Client: The binder covers a patch of helix faces and neighbouring strand on small ribosomal subunit protein uS11 from Chlamydia felis.

The target sequence is: MVKHQTQKKGVKRKQLKNIPSGVVHVKATFNNTIVSITDPAGNVISWASAGKVGYSGSRKSSAFAATVAAQDAAKNAMNSGLKEVEVCLKGTGAGRESAVRALIAAGLVVSVIRDETPVPHNGCRPRKRRRV

The starting minibinder is: QQQQQQEIEELEKMLKQFEEMQKNMDKNYAKSLKKMGKNPSQKELLRKMQKEDAEELKKNIEFLKKMLKEMKQQQHQ

Predicted starting complex, target first:
Amino acid sequence: MVKHQTQKKGVKRKQLKNIPSGVVHVKATFNNTIVSITDPAGNVISWASAGKVGYSGSRKSSAFAATVAAQDAAKNAMNSGLKEVEVCLKGTGAGRESAVRALIAAGLVVSVIRDETPVPHNGCRPRKRRRV
Amino acid sequence: QQQQQQEIEELEKMLKQFEEMQKNMDKNYAKSLKKMGKNPSQKELLRKMQKEDAEELKKNIEFLKKMLKEMKQQQHQ
Repeated sequence: MVKHQTQKKGVKRKQLKNIPSGVVHVKATFNNTIVSITDPAGNVISWASAGKVGYSGSRKSSAFAATVAAQDAAKNAMNSGLKEVEVCLKGTGAGRESAVRALIAAGLVVSVIRDETPVPHNGCRPRKRRRV
Repeated sequence: QQQQQQEIEELEKMLKQFEEMQKNMDKNYAKSLKKMGKNPSQKELLRKMQKEDAEELKKNIEFLKKMLKEMKQQQHQ
């Protein structure tokens, strides 16, 4: 029985263009980390959320889930030819650095990391350390 | 059904991806360090992240291997 493999490839998702550079937006809250990867014009190429990764059991699940989300988004974007990104970070959640590390380890070249978290005061560490 | 088998296959795929990340980690960090070349504060941040990533990947890989072992044992019960 000979299959027409060339005909029945089914869903051949070759619609995406070669997009060699883009921007990764990491939004890290204490409950979730969202990784969105866009082209230079801002069109979303890929995104993933740590909230969708529902692995049970571990106290480090939020950082682990952020790593998985970032790796998933990065792999999908790299399938579109993405190679180089700027990373924009928003929020102070636990998965923030884990997402960035996953992007780099997955093979995206990070040219700059920007922290765009809204800060009411310049120099977020110096003013008042009452709680720590 | 075979929901558990699909989950095992997904975890095995994830484990292979993390092992590849670990294998290529130093090369991939080097590419980004070279690209950041003129910014010493970002390079220092990245070197710190590389050191932390080595430990985190090792722990994540061990975690995935443990989960797979436990899920495969459940599959036989």

What is that surface like?

Consultant: It is largely nonpolar, with charges scattered through it. The target's helices present F64, T67, V68 and Q71, then S98, R101, I104 and A105, while V109 to I113 run from a loop into a strand. Two binder helices lie across them. All structures and outcomes here are computed, and none is measured.

Client: Each trial is compared with the template, the best design so far. What does F63H in the binder's second helix do?

Consultant: It ranks about level with the template. Binder F63 has no persistent contact, whereas histidine rests against the target's R59 and F64. Elsewhere, binder M36 loses target V112. With no net gain, the starting design remains the template.

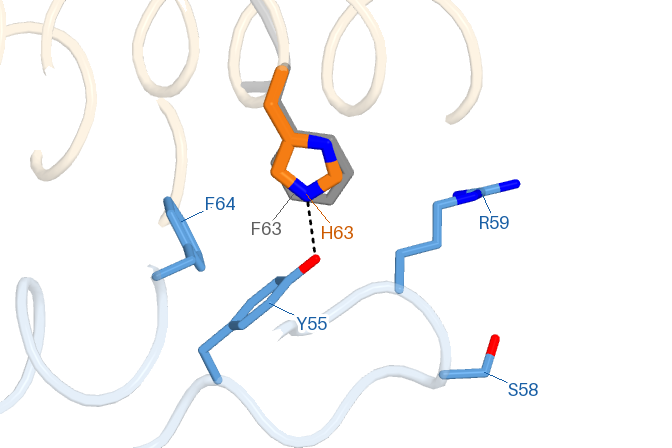
F63H beside target Y55, S58, R59 and F64, with the old side chain gray, the new one orange and target residues blue. Throughout, dashed lines are the polar contacts of just the one model drawn; only those that persist from model to model count as bonds in the text.

Client: What about M21W, in the first helix?

Consultant: It is predicted to bind far worse. Binder M21 nestles among target Q71, A102 and A105, and with tryptophan the complex cannot be placed reliably. A flexible methionine probably fits a space that a rigid double ring cannot.

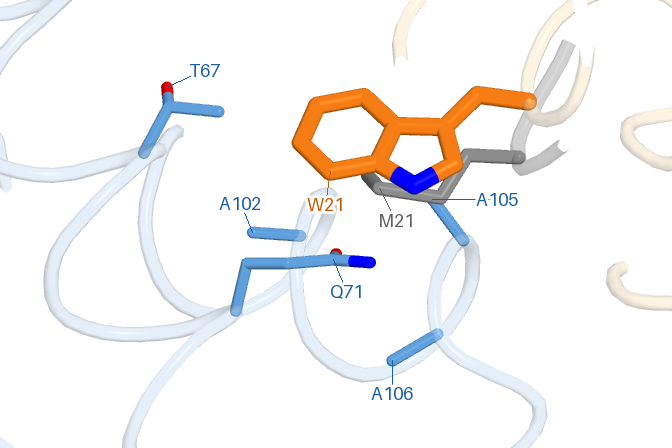
M21W with target T67, Q71, A102, A105 and A106.

Client: And F18Y, on the same helix?

Consultant: That ranks far lower. Binder F18 lies against target F64 and T67, but the tyrosine variant has no dependable binding arrangement. The only addition is a hydroxyl, so I infer that the site lacks room or a hydrogen-bond partner for it.

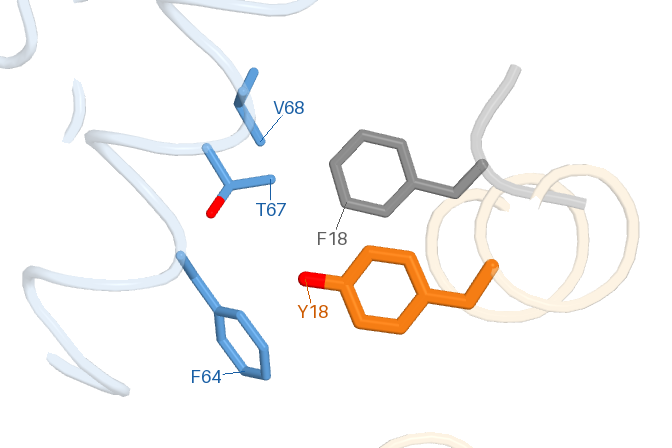
F18Y with target F64, T67 and V68.

Client: How does E56A in the second helix fare?

Consultant: Predicted affinity is essentially unchanged. Binder E56 hydrogen-bonds to target S98 and forms a salt bridge with R101, which alanine only grazes. Binder M49 gains target E97, and M36 loses V112. The glutamate's bonds seem dispensable, perhaps because exposed polar groups do nearly as well with water. The template stays.

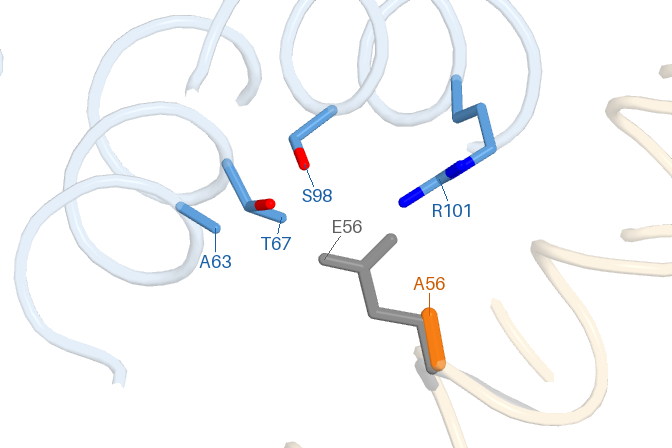
E56A with target A63, T67, S98 and R101.

Client: What happens with Q42D and K59E together, both in the second helix?

Consultant: The pair comes out far behind in the prediction. Binder Q42 touches target V112 and I113 and hydrogen-bonds to the I113 backbone, while K59 has no lasting contact. The variant's position on the target is uncertain. Aspartate is shorter and cannot donate a hydrogen bond, but either mutation, or the added negative charge overall, could be responsible.

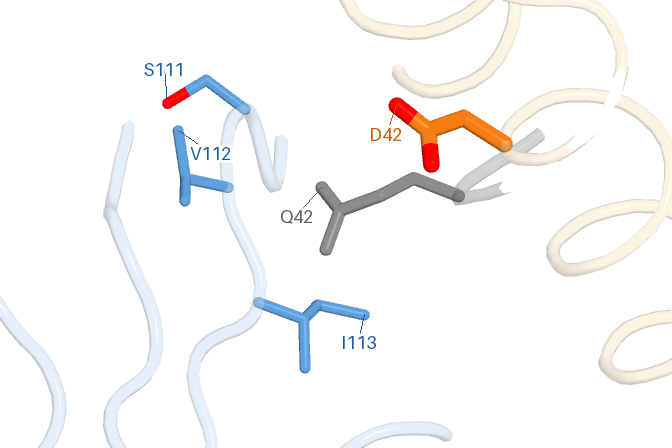
Q42D with target S111, V112 and I113.

Client: And S32I in the first helix, with K59Q?

Consultant: Predicted affinity is far lower. Binder S32 hydrogen-bonds to the backbone of target V110, and the variant yields no trustworthy complex. Isoleucine removes the hydroxyl and adds branched bulk near that backbone. That makes it the likelier cause, as K59 makes no regular contact, though neither mutation is isolated.

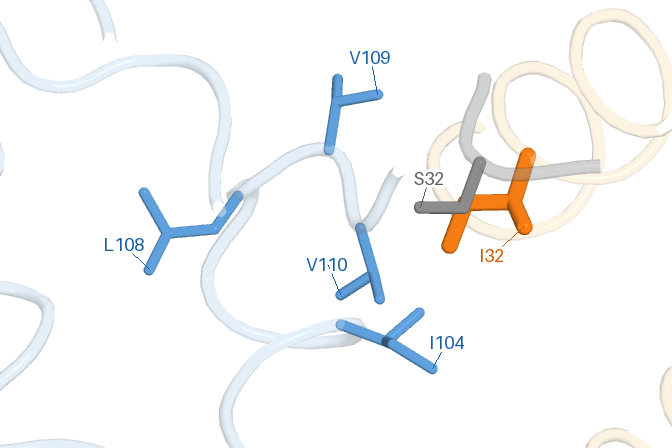
S32I with target I104, L108, V109 and V110.

Client: What about M14L with L45Y, one in each helix?

Consultant: This pair ranks higher and becomes the template. Binder M14 touches target F64 and V68, whereas leucine touches Y55 and V68. Binder L45 only brushes target I113, while tyrosine settles against it. M36 loses target V112. Both new side chains plausibly cover nonpolar surface well, but the credit cannot be divided.

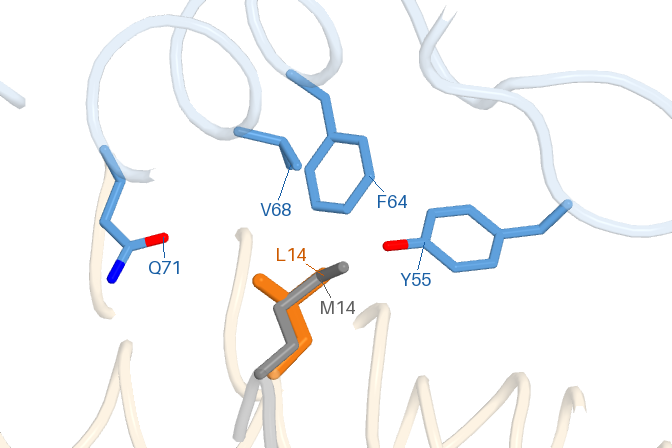
M14L with target Y55, F64, V68 and Q71.

Client: From there, what do L14K and E52W do?

Consultant: They are predicted to bind far worse. Lysine trades the binder's contacts with target Y55 and V68 for a salt bridge to D72. Tryptophan gives up binder E52's salt bridge to target R101 and hardly reaches that residue. Binder E56 also loses its bonds to S98 and R101. One new ion pair apparently cannot repay these combined losses.

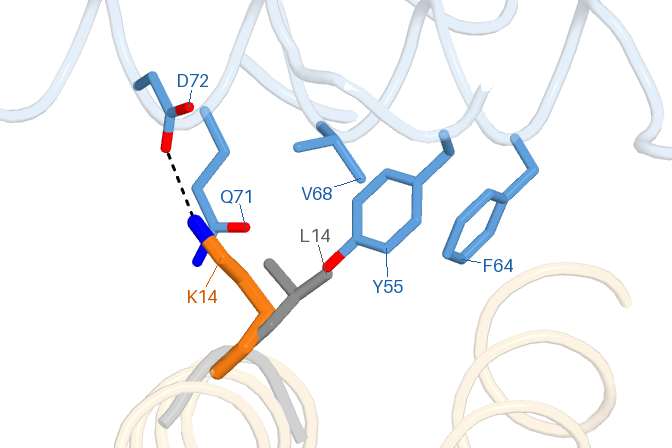
L14K with target Y55, F64, V68, Q71 and D72.

Client: How about N28Y with S32A, a turn apart in the first helix?

Consultant: The variant ranks far lower. Binder N28 hydrogen-bonds to the backbone of target A105 and touches G107, while S32 touches V110 and bonds to its backbone. No reliable arrangement emerges after the change. Alanine lacks the hydroxyl and tyrosine is much bulkier than asparagine, so both backbone bonds may be lost, though their separate worth is unknown.

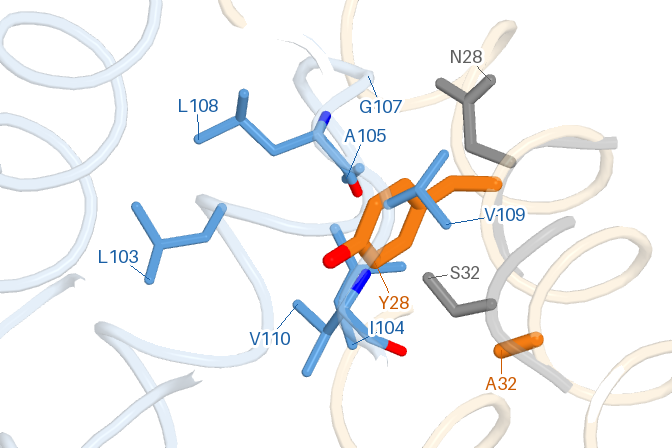
N28Y and S32A laid onto the template's pose, with target I104, A105, G107, V109 and V110.

Client: And L11Y with Q17R, also in the first helix?

Consultant: Those come out behind in the prediction. Binder L11 leans on target Y55, whereas tyrosine finds no stable partner. Arginine keeps Q17's contact and hydrogen bond with target Q71 and adds a salt bridge to D72. Elsewhere, binder E52 loses its close fit against R101, and F63 loses the contact it now has with F64. The lost packing may outweigh the new bridge.

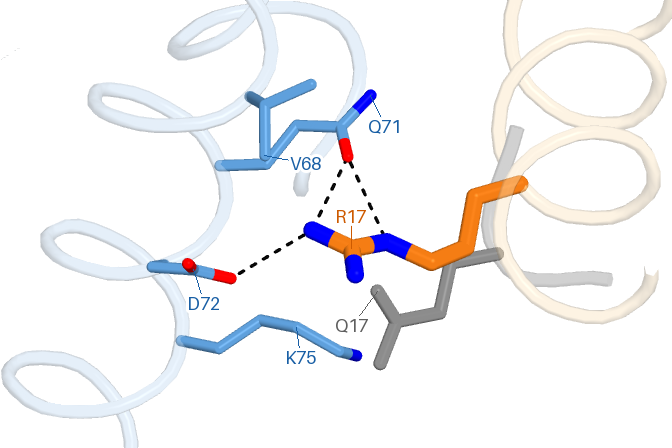
Q17R with target V68, Q71, D72 and K75.

Client: What comes of M36F in the first helix with E56Y in the second?

Consultant: Predicted affinity is much lower. Phenylalanine keeps binder M36's contacts with target V110, S111 and I113 and adds V112. Tyrosine leaves S98 and R101 to hydrogen-bond with T67 and the A63 backbone, and binder E52 now sits near the like-charged target E97. Since E56A is tolerated, losing glutamate alone is an unlikely explanation. One or both rings may distort the fit.

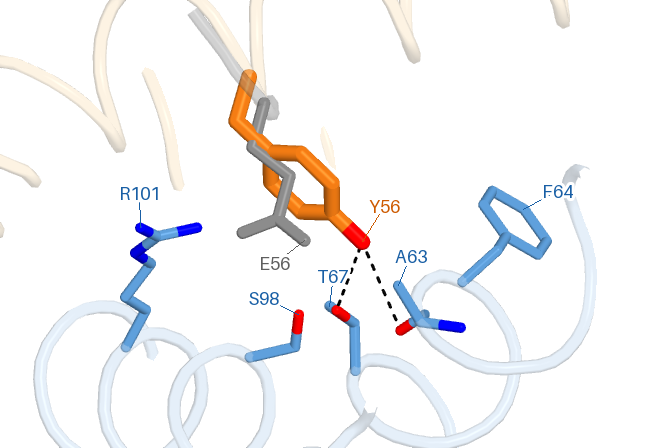
E56Y with target A63, F64, T67, S98 and R101.

Client: What about D53S alone, in the second helix?

Consultant: It is predicted to bind better and is carried forward in the template. Aspartate and serine both touch target R101, and the only new feature is binder K13 nearing the like-charged target K75, so contacts do not explain the gain. D53 shows no salt bridge, and a neutral serine may cost less to shield from water.

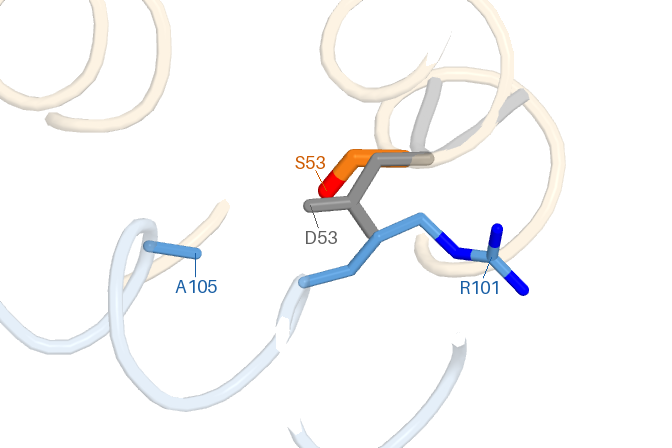
D53S with target R101 and A105.

Client: And E55V, nearby on that helix?

Consultant: The ranking hardly moves, so the template stays. Neither side chain engages the target consistently, which probably explains the tolerance. Binder F18 shifts from target F64 toward V68 and Q71, and K13 moves away from K75.

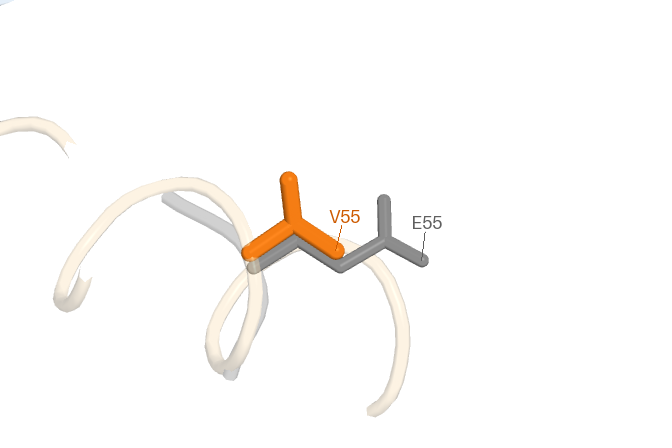
E55V, with no target residue close enough to be drawn.

Client: What does F63H do on this template?

Consultant: Again it comes out about even in the prediction and is not kept. This time binder F63 touches target R59 and F64, while histidine has no persistent contact, the reverse of before. Binder K13 also parts from target K75. The contacts at position 63 appear to matter little.

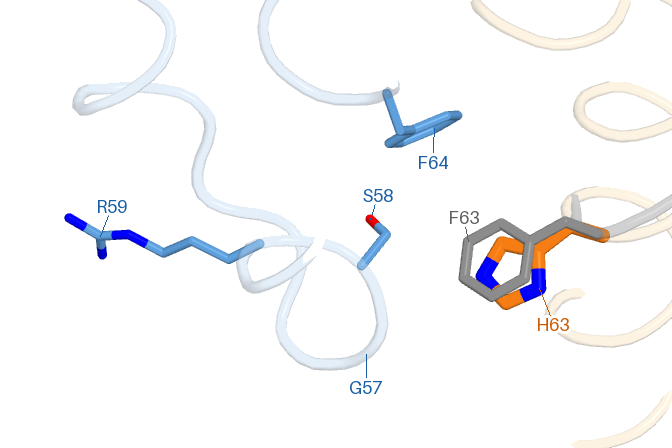
F63H with target G57, S58, R59 and F64.

Client: How do K35R in the first helix and N60D in the second fare?

Consultant: They rank alongside the template without replacing it. Arginine preserves binder K35's salt bridge with target E84 and its contacts with V109 and S111. Aspartate touches target F64 just as N60 does. Binder F18 gains V68 and M21 loses A102. Each replacement seems similar enough in shape to do the same job.

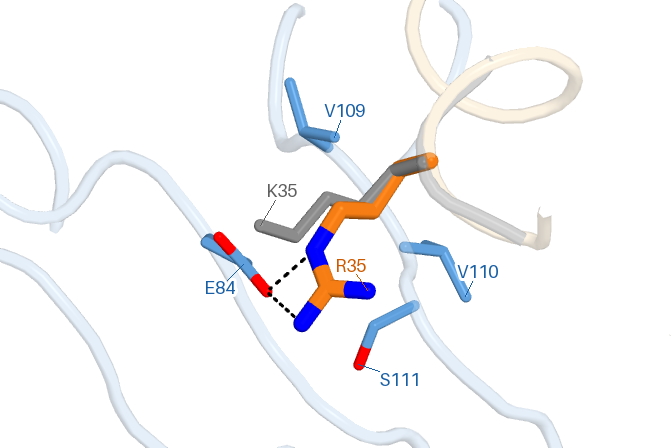
K35R with target E84, V109, V110 and S111.

Client: And Q42N, in the second helix?

Consultant: It is predicted to bind about as well, and the template stands. The shorter asparagine loses binder Q42's hydrogen bond to the target I113 backbone. Binder F18 and Y29 gain contacts, while S32, K35 and L46 lose some. That bond looks optional, so its loss alone probably does not explain the Q42D and K59E result.

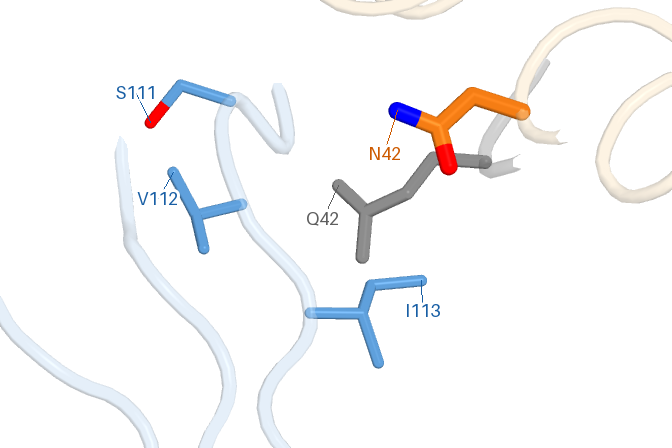
Q42N with target S111, V112 and I113.

Client: What about Q17A, in the first helix?

Consultant: Predicted affinity stays about the same, and so does the template. Alanine still touches target Q71 but cannot make the glutamine's hydrogen bond. Binder F18 gains Q71, and K13 moves off target K75. This bond also appears to contribute little.

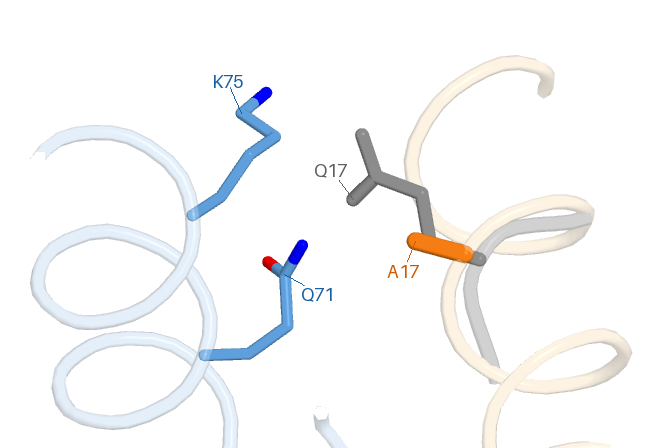
Q17A with target Q71 and K75.

Client: And L46I with E56K, both in the second helix?

Consultant: That combination ranks lower. Isoleucine keeps binder L46's contact with target I104 and adds I113. Lysine loses E56's bonds to S98 and R101 and puts a positive charge beside that arginine. Binder E52 also nears target E97, and Q17 loses its bond to Q71. Given that alanine is tolerated at 56, repulsion is a plausible cause, though L46I may contribute.

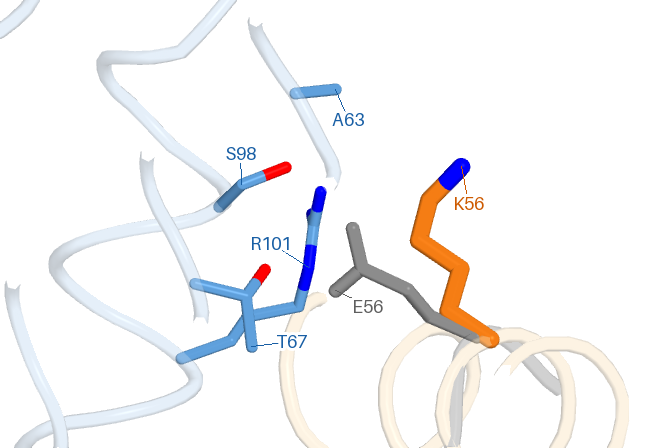
E56K with target A63, T67, S98 and R101.

Client: Which design is best overall?

Consultant: The one carrying M14L, L45Y and D53S. It ranks far higher than the start, and its interface is predicted with confidence.

Its sequence is: QQQQQQEIEELEKLLKQFEEMQKNMDKNYAKSLKKMGKNPSQKEYLRKMQKESAEELKKNIEFLKKMLKEMKQQQHQ

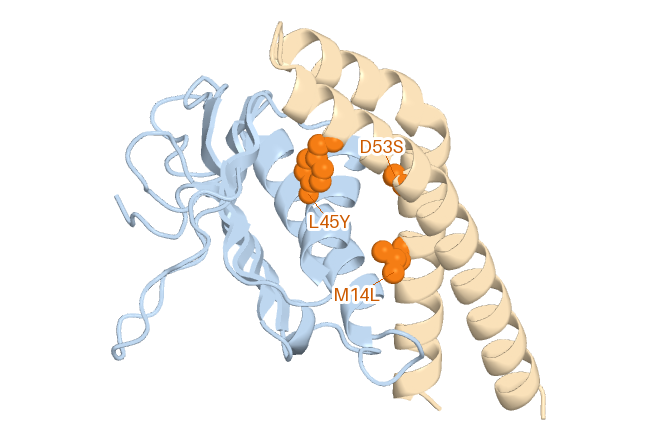
The whole final complex, with the target pale blue, the binder pale orange and the side chains that differ from the start as orange spheres.

Client: So what does this target want from a binder?

Consultant: The predictions favor closely fitted nonpolar side chains on the first helix: L11 and L14 by target Y55 and V68, F18 against F64 and T67, and M21 among Q71, A102 and A105. Toward the target's strand, they favor small polar N28 and S32 bonding to backbone, a positive residue at 35 facing E84, and M36 and Y45 covering I113, although evidence for these comes from paired mutations. Around target R101, they favor neutral serine at binder 53, with E52 retained and glutamate or alanine at 56.

Binder positions 17, 42, 55 and 63 each tolerate a substitution. The predictions argue against tyrosine at 18 and tryptophan at 21 and, less directly, against bulk at 28 or 32, positive charge beside target R101, and trading nonpolar contact for a salt bridge to target D72.